Interviewer: The target is a short-chain dehydrogenase/reductase from Bacilli.

Target sequence: MKPLSDATILITGATDGLGKMTAERFAKQGARVLLHGRNKEKGTQVLEEIKQTTNNQNIAYFNGDFSSLSSVAELSEQIISNDERLDILINNVGIGGGPRSKDEREISQDGFELRWAVNYLAQVLLTKKLLPIINEGARIINIASVGQSPIDFDDLKMEKIMMGTWHTLEAN

Starting binder: MKLTITLEFETKEEALEFAELVKEIREEAKKRGIEILYILPNGEPSPARFSVDEDGYIFRLEID

Modelled complex:
Amino acid sequence: MKPLSDATILITGATDGLGKMTAERFAKQGARVLLHGRNKEKGTQVLEEIKQTTNNQNIAYFNGDFSSLSSVAELSEQIISNDERLDILINNVGIGGGPRSKDEREISQDGFELRWAVNYLAQVLLTKKLLPIINEGARIINIASVGQSPIDFDDLKMEKIMMGTWHTLEAN
Amino acid sequence: MKLTITLEFETKEEALEFAELVKEIREEAKKRGIEILYILPNGEPSPARFSVDEDGYIFRLEID
């Protein structure tokens, strides 16, 4: 695997929480970090914050709303037209909670249950569309936290992902 | 630690379309040496297996 200072890393949901912390850590190590968020004002604020706190200017921001499949498609087109290849894709977007009853169900713009559309469908669609620009030997890392379970971020060992040899189990 | 994500679809067609997308991604990644990993709540990276039930309404992702 190439050194992180030569790597390009896309992180979805990178404007707060784990995604932002992960982006900061990669940027401190000199990587090119592509941020994604759904709120453009927040995203541009976080972009400038990371540049300043890490002294790394190789940061970009892409805006997209995972509750809309057309927005995911537009996001993928913007990233592809950036004319870069990806060495690491981190799928981190997720929204917690859920309907307490059928009458409280939230529906996406495309008619799907909202948590399903955001947490799974949009991620799979984005990954599929980005595959042509993902380098051979790259890594696609999916954050598998279900719901808004509070994970103690001090215990999260993201550094294993950047340093270790990974095992691939047989797909079905 | 074992994590199972179960997605239940309203129609068989929706479930099969989703499963085909996942299959296509995993097959292409395998051909190109792209690793697909899942990060468990405890921070451990793990590969995963997926399946669709015989009736085609349920997609399961199992992460060890």

Designer: All structures and binding changes here are computed predictions, not measurements.

Interviewer: What does E28K do in the binder's first helix?

Designer: Predicted affinity is about the same. The binder shifts and its Pro41 loses contact with target Ile151, but Lys28 rests against target Leu131 as the glutamate did. Either side chain's hydrocarbon stem can probably supply that contact.

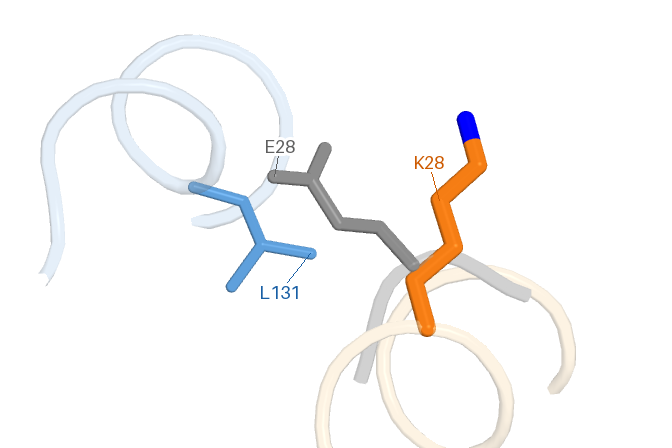
E28K beside target Leu131, with the old side chain gray, the new one orange and target residues blue. These views use one predicted model apiece and draw its polar contacts as dashes; the text counts only contacts that most of the models share.

Interviewer: And F18I, in the same helix?

Designer: It is expected to bind about as well. Phe18 lies against target Trp116, Leu121 and Val124, while isoleucine meets Tyr120 and Leu121. The binder resettles: its Phe59 reaches target Tyr120, and its Ile5 leaves that residue to join binder Tyr38 against target Ile95. These contacts may offset the lost ring.

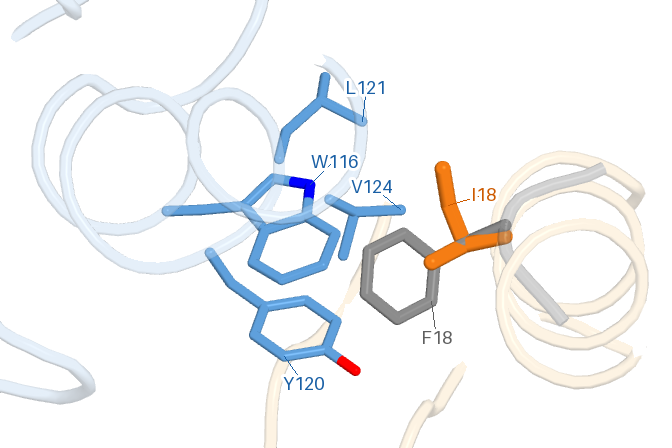
F18I with target Trp116, Tyr120, Leu121 and Val124.

Interviewer: What about E35R, on the second strand?

Designer: Predicted affinity decreases. The backbone hydrogen bonds to target Ala138 and Ile140 survive, but a salt bridge with target Arg139 gives way to two neighboring positive charges. Repulsion is the likely cost.

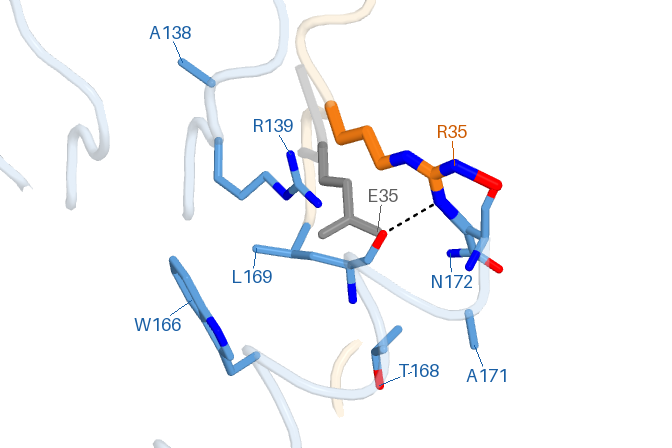
E35R with target residues including Ala138 and Arg139.

Interviewer: How does the loop substitution E10K fare?

Designer: It leaves predicted affinity essentially unchanged. Neither side chain makes lasting contact with the target, although a shift brings binder Pro41 against target Ser145.

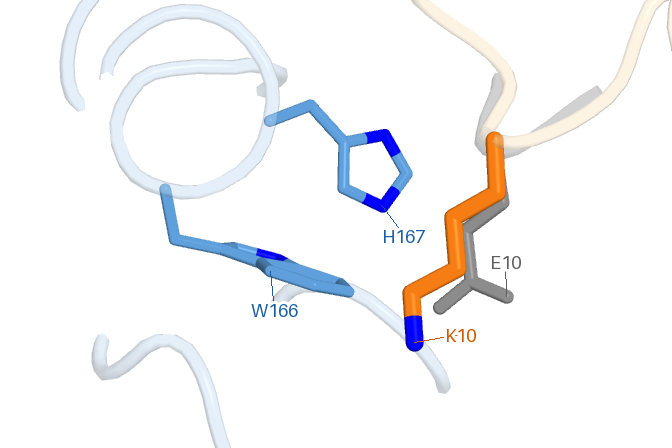
E10K near target Trp166 and His167, with the old binder overlaid on the new pose.

Interviewer: And P47F, in another loop?

Designer: No real change in affinity is predicted. Binder Pro41 again moves against target Ser145, but the phenylalanine, like the proline, finds no steady partner on the target.

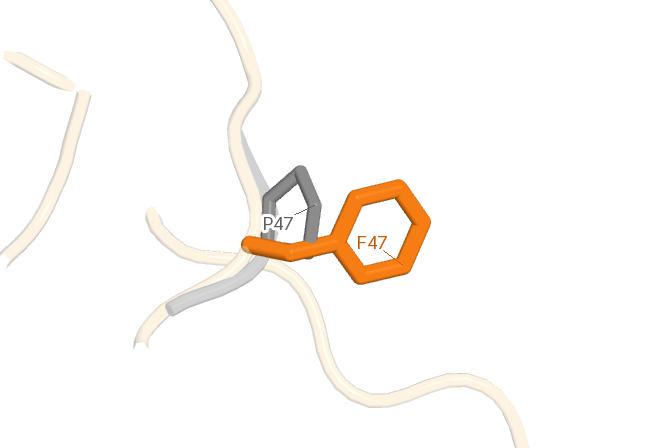
P47F with the old binder overlaid on the new pose and no target residue close enough to draw.

Interviewer: What happens with L37Y, on the second strand?

Designer: Predicted affinity holds steady. Both residues hydrogen-bond to target Ile140 and Asn142 through the backbone, which probably explains why the ring makes little difference.

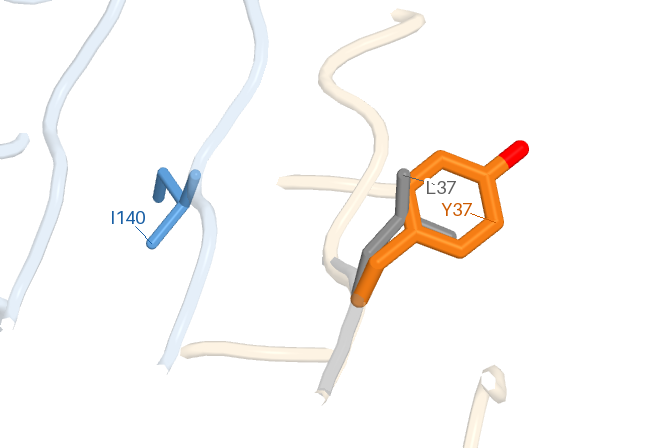
L37Y beside target Ile140, with the old binder overlaid on the new pose.

Interviewer: What about E35D together with P45M?

Designer: This variant is expected to be a stronger binder and becomes the running best. The shorter Asp35 keeps the backbone bonds and the salt bridge to target Arg139. Position 45, on the third strand, has no stable target contact before or after. The binder shifts and its Pro41 leaves target Ile151, but the contacts don't explain the gain, and neither substitution can be credited alone.

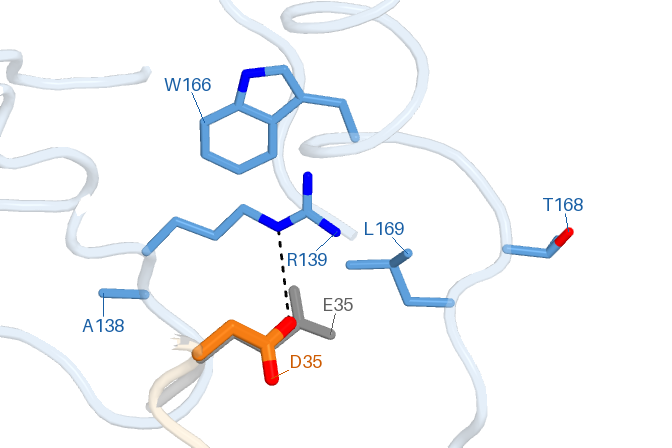
E35D with target residues including Ala138 and Arg139.

Interviewer: On that new background, what do D35E and L37Q do?

Designer: Predicted affinity stays level, so neither is kept. Glu35 still pairs with target Arg139. Gln37 gives up the leucine's contact with that arginine but retains the backbone bonds. Either acid seems workable at position 35.

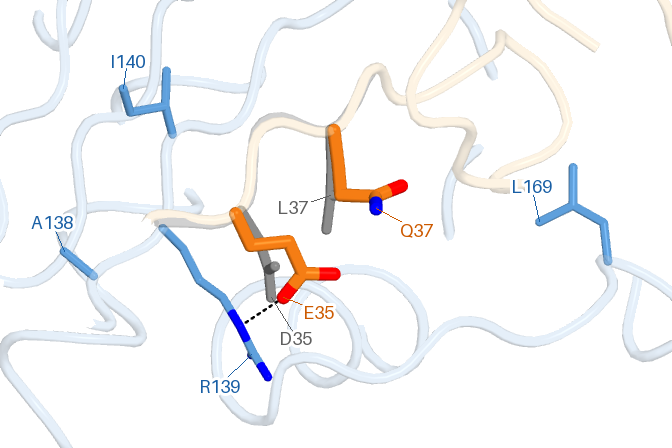
D35E and L37Q with target Ala138, Arg139, Ile140 and Leu169.

Interviewer: And I36Y, between those positions?

Designer: It is expected to match the running best. Tyrosine keeps the isoleucine's contact with target Ile140 and extends to Asn142. Elsewhere the binder's strand gains contact with the target, while its Arg32 stops leaning on target Glu136. There appears to be room for a ring, but no net reward.

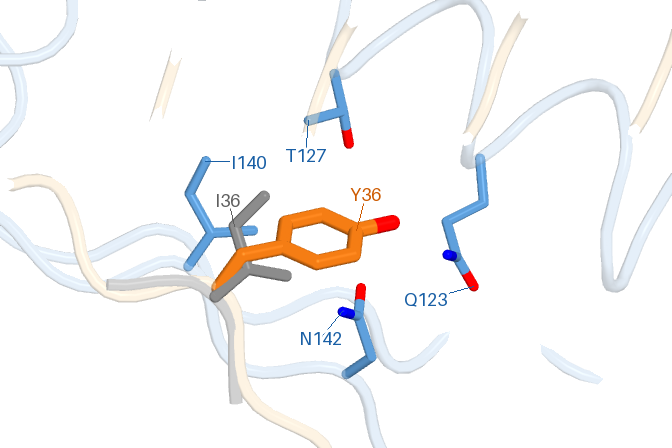
I36Y with target Gln123, Thr127, Ile140 and Asn142.

Interviewer: What comes of R32K with D35K?

Designer: The pair is expected to reduce affinity. The binder shifts, yet Lys32, in the first helix, preserves the arginine's contacts, including hydrogen bonds to the backbone of target Leu131 and Ile134. Lys35 replaces the salt bridge with a positive charge beside target Arg139. That echoes E35R and is the likelier cause, though R32K may contribute.

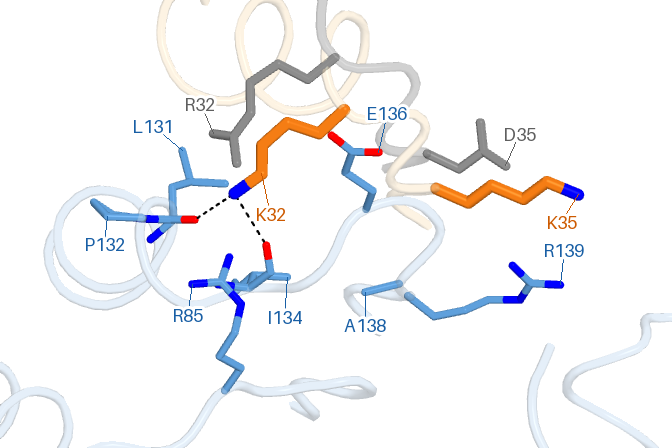
R32K and D35K with target residues including Leu131, Ile134, Glu136 and Arg139.

Interviewer: How about E8K, on the first strand?

Designer: Predicted affinity increases, and this becomes the running best, carrying Asp35 and Met45 with it. Neither glutamate nor lysine touches the target consistently, so the contacts offer no explanation. A longer-range attraction, perhaps to target Asp154, is only a guess.

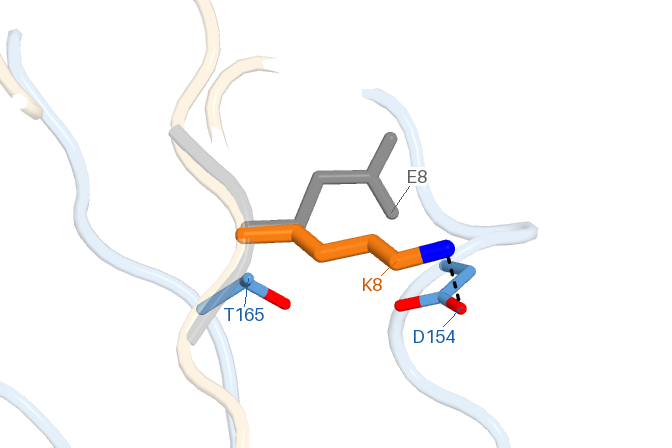
E8K near target Asp154 and Thr165, with the old binder overlaid on the new pose.

Interviewer: What do K8S and E28L do from there?

Designer: Together they give a weaker predicted binder. The pose moves, but Ser8 stays clear of the target, and Leu28 lies against target Leu131 as the glutamate did. Losing the helpful lysine could matter, though its effect can't be separated from the leucine's.

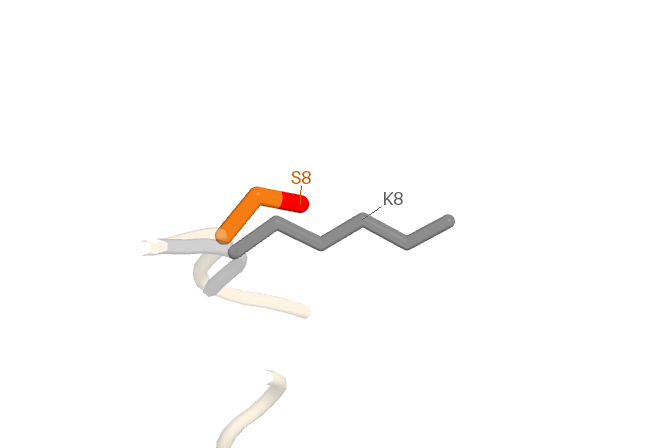
K8S with the old binder overlaid on the new pose and no target residue close enough to draw.

Interviewer: And T4A with F9Y, both on the first strand?

Designer: Predicted affinity decreases sharply. Alanine loses the threonine's glancing contact with target Glu170, while Tyr9 stays against target Trp116 in a shifted pose. The added hydroxyl may suit those hydrophobic surroundings poorly, or alanine may weaken the strand. Either substitution could be responsible.

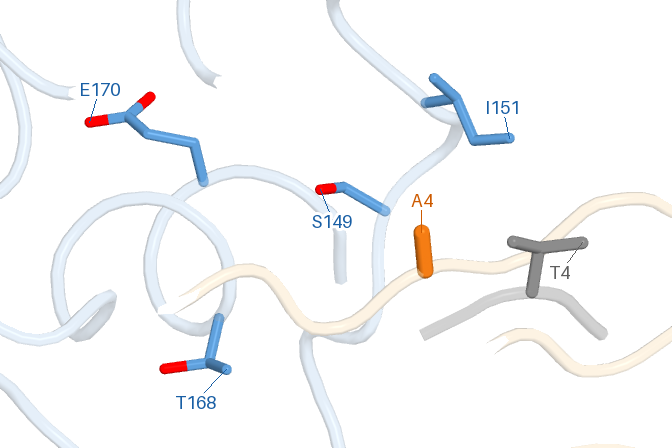
T4A with target Ser149, Ile151, Thr168 and Glu170.

Interviewer: What does I5F do on that strand?

Designer: It is expected to be a much weaker binder. Ile5 sits against target Tyr120, whereas phenylalanine only grazes Tyr120, Ala144 and Lys160. The ring probably fits poorly where the compact, branched side chain was. The binder shifts, and a new contact between its Leu21 and target Lys128 doesn't make up the loss.

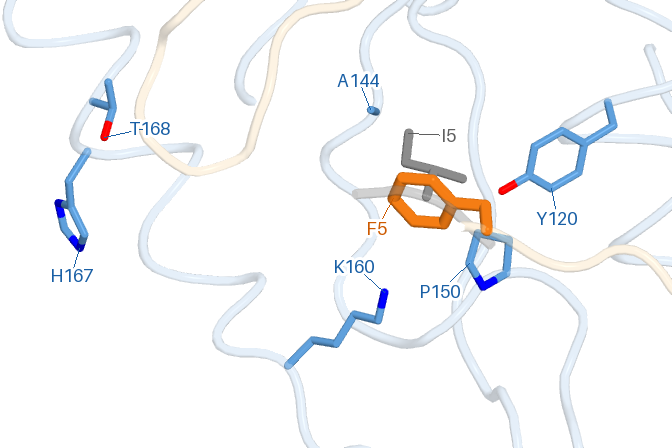
I5F with target residues including Tyr120, Ala144 and Lys160.

Interviewer: What about R32D, in the first helix?

Designer: A large decrease in affinity is predicted. Aspartate escapes the arginine's closeness to positively charged target Arg85, but loses the hydrogen bonds to the backbone of target Leu131 and Ile134 and puts a negative charge beside target Glu136. Those costs apparently outweigh even a new salt bridge from binder Glu28 to target Lys128.

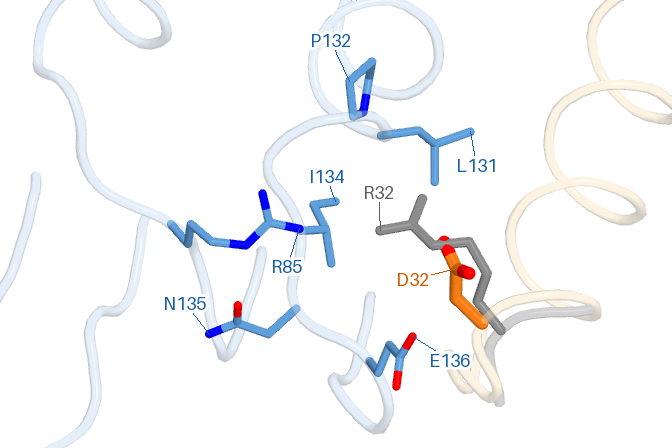
R32D with target residues including Arg85, Leu131, Ile134 and Glu136.

Interviewer: And E14Q with L37A?

Designer: This combination is expected to reduce affinity. The pose shifts, and Gln14, in the first helix, gains a contact with target Phe112 that the glutamate lacked. Ala37 keeps the backbone bonds. Tyrosine and glutamine were tolerated there, so alanine may be too small to support the strand, but E14Q could also be the cause.

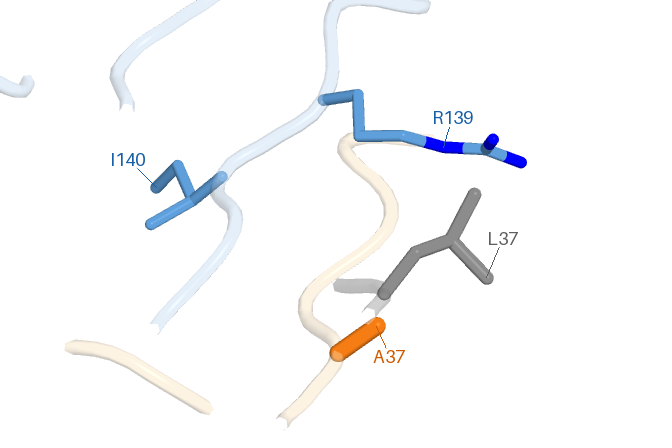
L37A with target Arg139 and Ile140.

Interviewer: Which design comes out best overall?

Designer: The one carrying E8K, E35D and P45M, which is expected to be a much stronger binder than the start and has a confidently predicted interface.

Its sequence: MKLTITLKFETKEEALEFAELVKEIREEAKKRGIDILYILPNGEMSPARFSVDEDGYIFRLEID

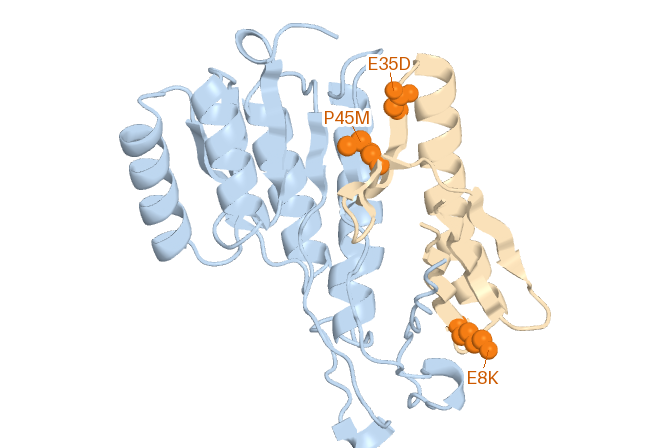
The final complex, with the target pale blue, the binder pale orange and side chains that differ from the start as orange spheres.

Interviewer: So what does this target want from a binder?

Designer: The predictions favor hydrophobic cover for the target helix running through Trp116, Tyr120, Val124 and Leu131. Binder Ile5, Leu7, Phe9, Phe18, Leu21, Val22 and Ile25 supply it, with binder Glu24 pairing with target Lys128. Position 5 prefers isoleucine to phenylalanine, while position 18 accepts either.

They also favor a strand whose backbone bonds, from binder positions 35, 37 and 39, run along target Ala138 to Ala144. Position 35 suits an acid facing target Arg139, and positions 36 and 37 each tolerate tyrosine. Position 32 suits a long hydrogen-bond donor such as arginine, reaching the target backbone at Leu131 and Ile134. Lys8 is favored too, despite having no steady contact.

In the binder, the predictions argue against a positive charge at 35, aspartate at 32 and phenylalanine at 5. They also disfavor the pairs T4A with F9Y, K8S with E28L and E14Q with L37A, without showing which substitution in each is responsible.